The surface covered by our nanobody was a mostly helical patch of the Streptococcus small ribosomal subunit protein uS15, where nonpolar side chains lay among polar groups and exposed loop backbone.

The target sequence was: MAISKEKKNEIMAQYARHEGDTGSVEVQVAVLTWEINHLNDHIKQHKKDHATYRGLMKKIGRRRNLLAYLRRTDVNRYRELIHSLGLRR

The starting nanobody was: QVQLQESGGGLVQPGGSLRLSCAASGFTFSSYDMSWVRQAPGEGREWVSGINSVTGYTDYADSVKGRFTIARDNVKNTLYLLMDSLKSDDTAVYYCAKAKRALGWYPESNYDSWGQGTQVTVSS

In silico complex, binder last:
């Protein structure tokens, strides 16, 4: 299930580092986190949807890579982001 | 016109319980982090608890951890604070607060809308 344009814009506004920010790690990770949680709920309802499961795994990998990058380049931003979203490690 | 209206406060004995509610309108409730903040007589405001809009992650001040539970109902646009094992130190006006942005719950400046508050009094 794809995130709606309206929901994506709302999340981007909450996590933007500056006006117009659509691409920072914070924005990307927040959008991915919503999508991951939504896809997990979908898979619970549709256990045979293997294409959705593969998409979920790609998003989890992308979020992990973005977080690893942020941790290496700006540990304070990393800590604030994972605390805000309730993500550990 | 953001509106937050708290209810559920009252007088309770030590060890008692209360459930506070905050009815929200005028904004997309499900899109914003929300917090409870309290103010005891003669003191500054103290952050009590917050809940994240994306993940539902919750956090609590050490003084209430294990005794209070924050919850949100995005269908009813209502924020809750379930308070158990109340102590006299919990006596305060409790405010519902809407965050401007998702990062940084603790600074008072992160909140742009506040309710009028509901009084909680814990007395022996």
């Amino acid at each position: 299930m794809a995130i709606s344009k309206e929901k994506k814009n709302e999340i981007m506004a909450q996590y933007a580092r500056h006006e117009g920010d659509t691409g920072s790690v914070e924005v990307q990770v927040a959008v991915l986190t919503w999508e991951i949680n939504h896809l997990n709920d979908h898979i619970k309802q549709h256990k045979k949807d293997h294409a959705t499961y593969r998409g979920l795994m790609k998003k989890i990998g992308r979020r992990r890579n973005l977080l690893a990058y942020l941790r290496r380049t700006d540990v304070n931003r990393y800590r604030e982001l994972i605390h805000s979203l309730g993500l550990r490690r | 016109q953001v509106q937050l209206q708290e209810s559920g406060g009252g007088l309770v004995q030590p060890g008692g319980s209360l459930r506070l509610s905050c009815a929200a309108s005028g904004f997309t409730f499900s899109s914003y982090d929300m917090s409870w903040v309290r103010q005891a007589p003669g003191e500054g405001r103290e952050w009590v608890s917050g809940i994240n809009s994306v993940t539902g992650y919750t956090d609590y001040a050490d003084s209430v951890k294990g005794r209070f539970t924050i919850a949100r109902d995005n269908v009813k646009n209502t924020l809750y604070l379930l308070m158990d094992s109340l102590k006299s130190d919990d006596t305060a006006v409790y405010y519902c607060a809407k965050a401007k942005r998702a990062l940084g719950w603790y600074p008072e400046s992160n909140y742009d809308s506040w309710g009028q508050g509901t009084q909680v009094t814990v007395s022996s």

Every structure and binding effect here was a computed estimate that only experiments could confirm. Residues were numbered sequentially along each chain, without an antibody scheme. Each mutant was made from the reference, meaning the best design so far.

We began with Y57→L in the binder's CDR2, where tyrosine lay against target L85 and G86 and hydrogen-bonded to R88. Built from the starting design, this mutant was predicted to be much the weaker binder. It had no reliable pose, so the value of the ring or its hydroxyl could only be guessed.

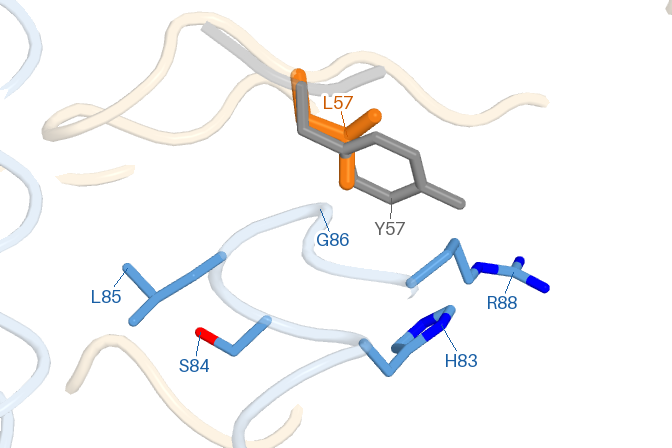
Y57→L is shown near target L85, G86 and R88, with the old side chain gray, the new one orange and target residues blue. Each close-up shows one of several predicted models, with close polar atoms joined by dashes; the discussion ignores those that don't recur across predictions.

L103→K changed a CDR3 leucine that rested on target Y15 and E80. It made for a far worse predicted binder. No clear binding geometry emerged; perhaps nonpolar contact with Y15 mattered more than a possible charge pair with E80.

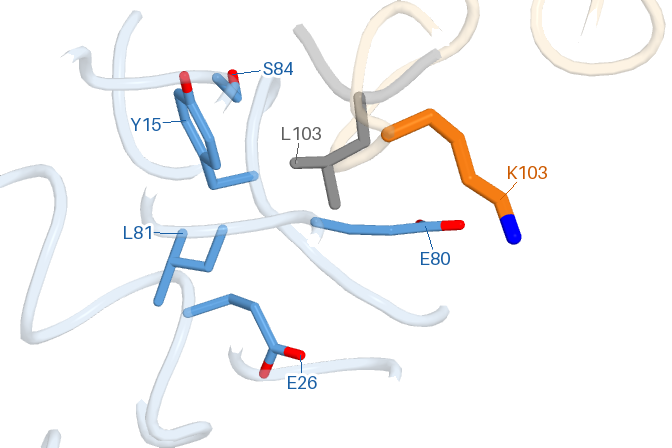
L103→K is shown with target Y15, E26 and E80.

In CDR1, S31→Y replaced a serine that touched target E10 and hydrogen-bonded to it. The mutation appeared to impair modelled binding. The tyrosine could not be placed with confidence, and may have been too bulky.

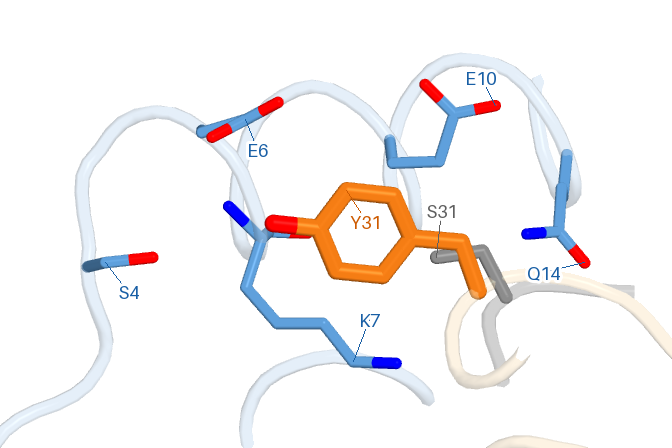
S31→Y is shown with target K7, E10 and Q14.

W105→F altered a CDR3 tryptophan with no consistent target contact. Against the reference, the prediction was weaker binding. The pose was uncertain, and the contacts offered no explanation.

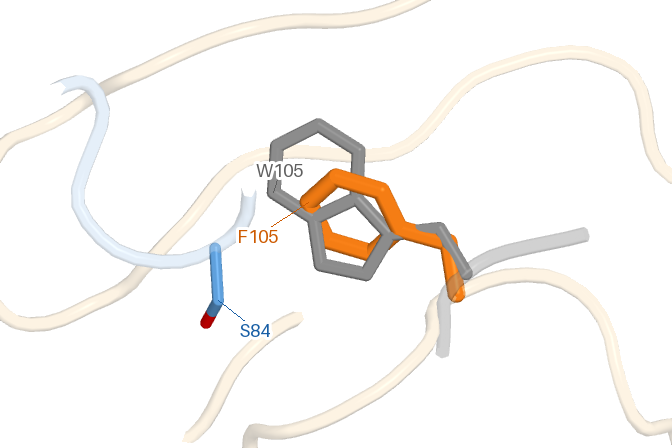
W105→F is shown with target S84.

A102→H replaced a CDR3 alanine that nestled against target Q14 and Y15, its backbone hydrogen-bonding to S84 and to the backbone of Q14. With histidine present, computed binding appeared diminished. The complex was poorly defined, possibly because a ring crowded this close approach.

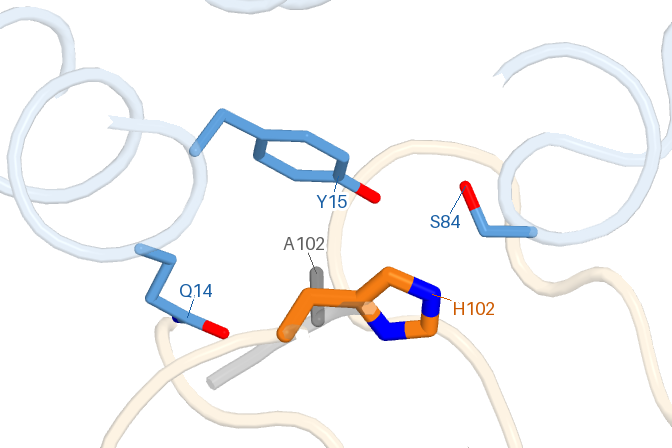
A102→H is shown with target Q14, Y15 and S84.

N52→H changed a CDR2 asparagine that hydrogen-bonded to target Y15 and the backbone of S84. This mutant was expected to be the weaker binder by far. It gave no dependable pose; histidine probably could not bridge both partners as the amide had.

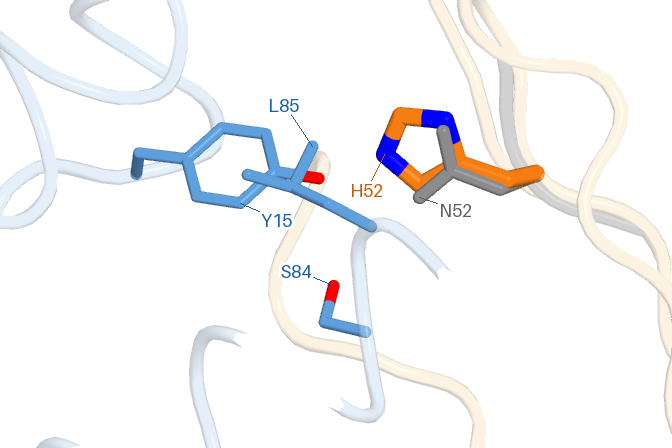
N52→H is overlaid on the reference pose, beside target Y15, S84 and L85.

Y57→H returned to the binder tyrosine that contacted target L85, G86 and R88. It made for a better predicted binder and became the reference. Histidine kept the packing on L85 and G86 and traded the R88 hydrogen bond for one to the backbone of target H83, while binder A102 lost its bond to S84. Given the leucine result, a flat ring with a polar group seemed to suit this spot.

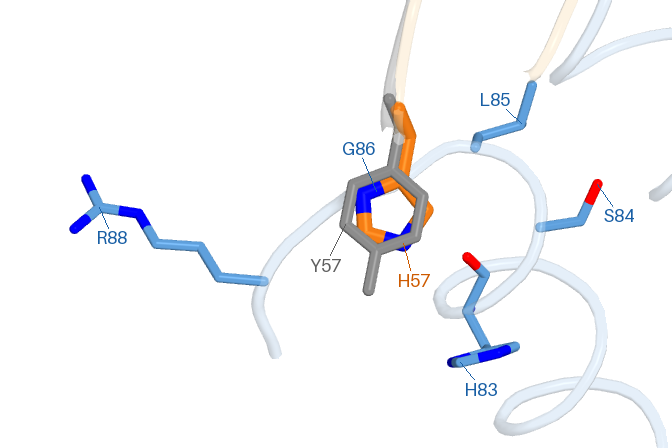
Y57→H is shown with target H83, L85, G86 and R88.

A102→S added a hydroxyl to the binder alanine lying against target Q14 and Y15. It appeared to improve modelled binding and was carried forward. Serine kept those contacts and regained the backbone bond to target S84, and the backbone of binder G104 now bonded to target E80. Unlike histidine, serine was presumably small enough to help the loop settle.

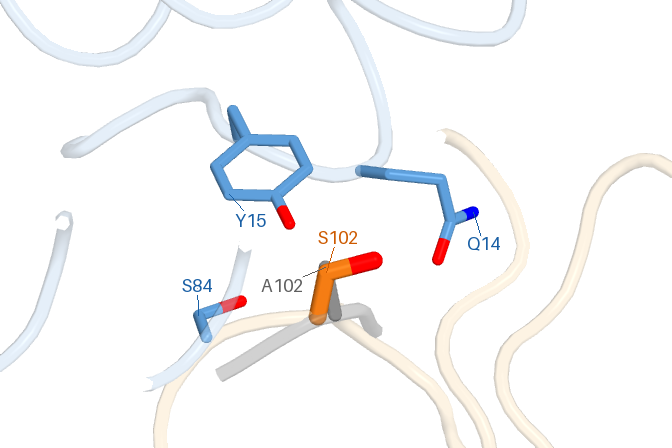
A102→S is shown with target Q14, Y15 and S84.

T55→Y replaced a CDR2 threonine that leaned on target L85 and hydrogen-bonded to its backbone. Compared with the reference, predicted binding was far weaker. No trustworthy pose was found, and the large ring probably could not reproduce threonine's short hydrogen-bonding reach.

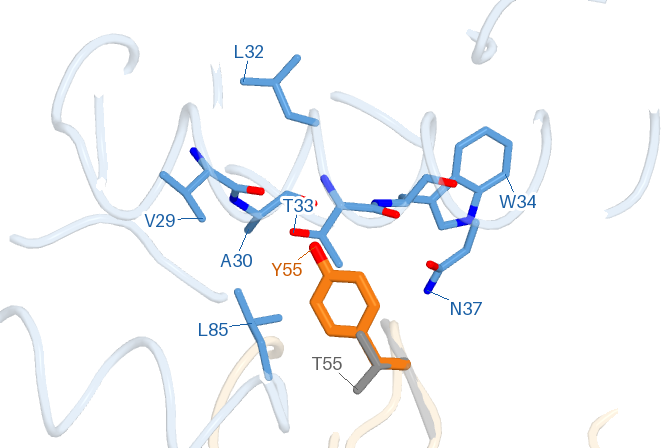
T55→Y is overlaid on the reference pose, beside target T33, W34, N37 and L85.

Y32→K changed a CDR1 tyrosine that lay against target Q14. With lysine present, computed binding appeared enhanced, and this mutant became the reference. Binder K32 and S102 each gained a hydrogen bond to Q14, and binder L103 reached target E26, although binder S31 lost its bond to E10. The glutamine amide seemed better served by polar partners than by a ring.

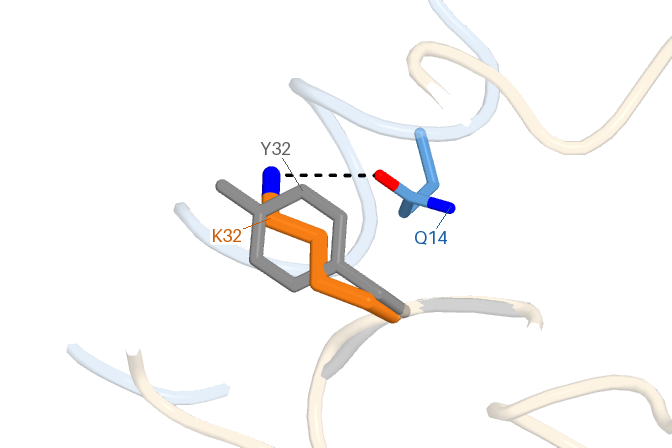
Y32→K is shown with target Q14.

T55→K revisited the binder threonine bonded to the backbone of target L85. This mutant was predicted to be a much weaker binder than the reference. Its placement was unresolved; a long, charged side chain likely made a poor substitute for a compact, hydroxyl-bearing one.

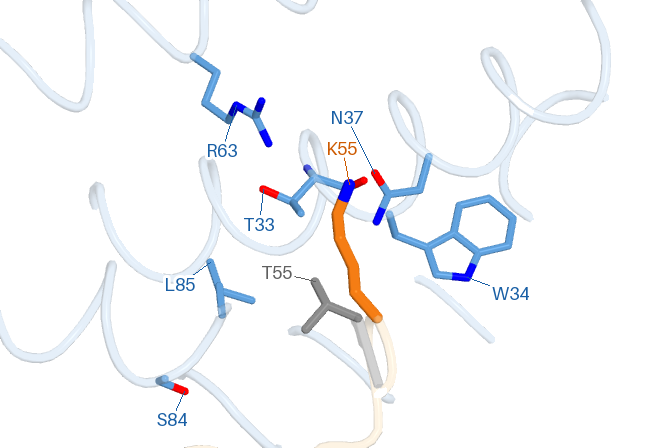
T55→K is overlaid on the reference pose, beside target T33, W34, N37 and L85.

S53→A removed the hydroxyl from a CDR2 serine that only grazed target Q14. It made for a far worse predicted binder. Alanine had no lasting target contact, while binder L103 gained packing on target L81 and binder Y106 a hydrogen bond to target H83. Those gains did not explain the result; perhaps serine helped shape its own loop.

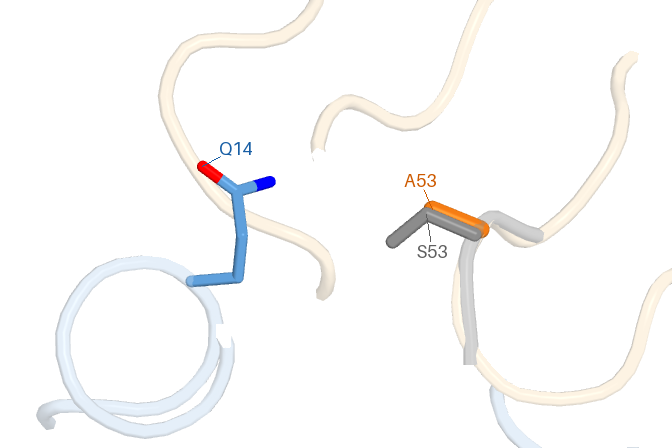
S53→A is shown with target Q14.

S31→D replaced the binder serine that now simply rested on target E10. It appeared to impair modelled binding. Aspartate formed a salt bridge with target K7 but sat against the like-charged E10, and binder K32 gave up target Q14 to pair with E10. Repulsion and the diverted lysine plausibly outweighed both new salt bridges.

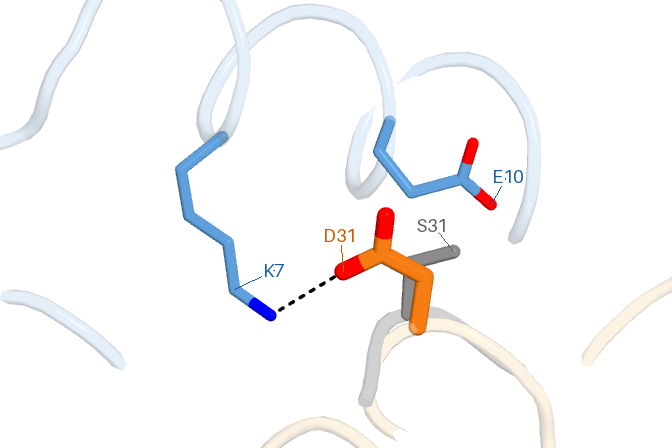
S31→D is shown with target K7 and E10.

D33→T changed a CDR1 aspartate at the very edge of contact with target Q14. Against the reference, the prediction was much weaker binding. Threonine hardly reached Q14 either, but binder K32 lost its bond to Q14, S102 its packing there, and H57 its bond to target H83. The aspartate may have supported the interface indirectly, by organizing the loops.

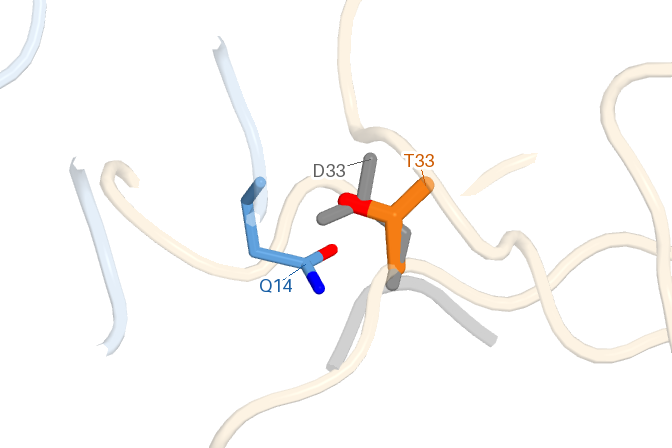
D33→T is shown with target Q14.

T55→I put another branched residue in place of the binder threonine that touched and bonded to target L85. With isoleucine present, computed binding appeared greatly diminished. It packed against target T33 and L85, and binder L103 and Y106 gained contacts with target L81 and H83, respectively. However, the bond to the L85 backbone vanished, as did one from binder N52 to target S84. Extra packing apparently could not repay the loss of the hydroxyl.

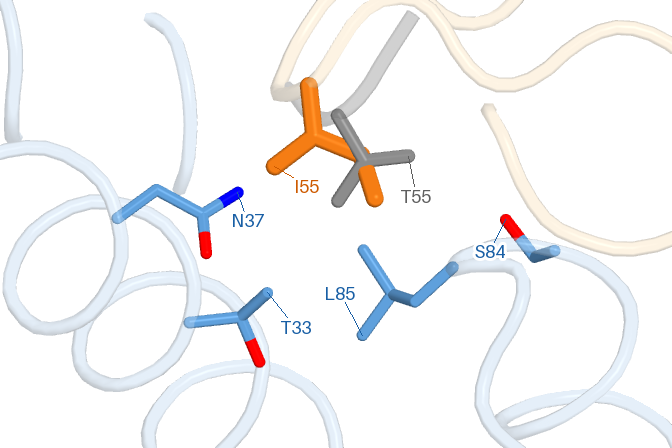
T55→I is shown with target T33, N37, S84 and L85.

S102→P replaced the binder serine that lay against target Q14 and Y15 and hydrogen-bonded to Q14 and S84. This mutant was expected to be much the weaker binder. Proline kept the packing and the S84 bond but lost both bonds to Q14, probably because it lacked a backbone NH and a hydroxyl. Binder L103 gained target L81, but binder S31 left target E10, and K32 and H57 lost their hydrogen bonds to the target.

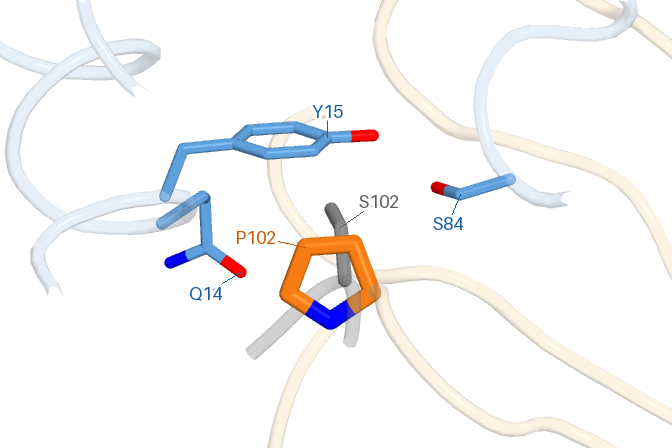
S102→P is shown with target Q14, Y15 and S84.

The best design overall therefore carried Y32→K + Y57→H + A102→S. It had a confidently modelled interface and was predicted to bind far better than the start.

Its sequence was: QVQLQESGGGLVQPGGSLRLSCAASGFTFSSKDMSWVRQAPGEGREWVSGINSVTGHTDYADSVKGRFTIARDNVKNTLYLLMDSLKSDDTAVYYCAKAKRSLGWYPESNYDSWGQGTQVTVSS

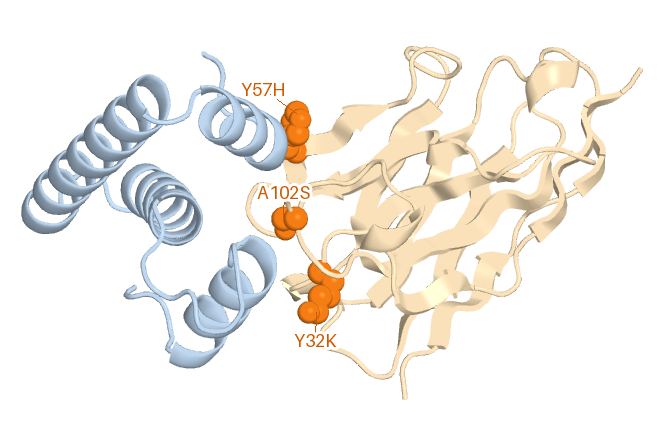
The final complex is shown with the target pale blue, the binder pale orange and the side chains of Y32→K + Y57→H + A102→S as orange spheres.

So what did this target want? The predictions favored well-placed hydrogen bonds in two areas. Around target Q14 and Y15, they preferred a lysine donor at binder position 32, a small serine with a free backbone NH at 102, and nonpolar leucine at 103. Along target H83 to G86, they preferred an amide at binder position 52, threonine's hydroxyl at 55 and a compact polar ring at 57. Binder V54 packed on target I11, W34 and L85, and binder D59 and R101 added hydrogen bonds, though these three were never varied.

The predictions disfavored bulk or negative charge at binder position 31, histidine or proline at 102, lysine at 103, and trading the hydrogen bond at 55 for packing. They also favored keeping binder D33, S53 and W105, however little those residues touched the target.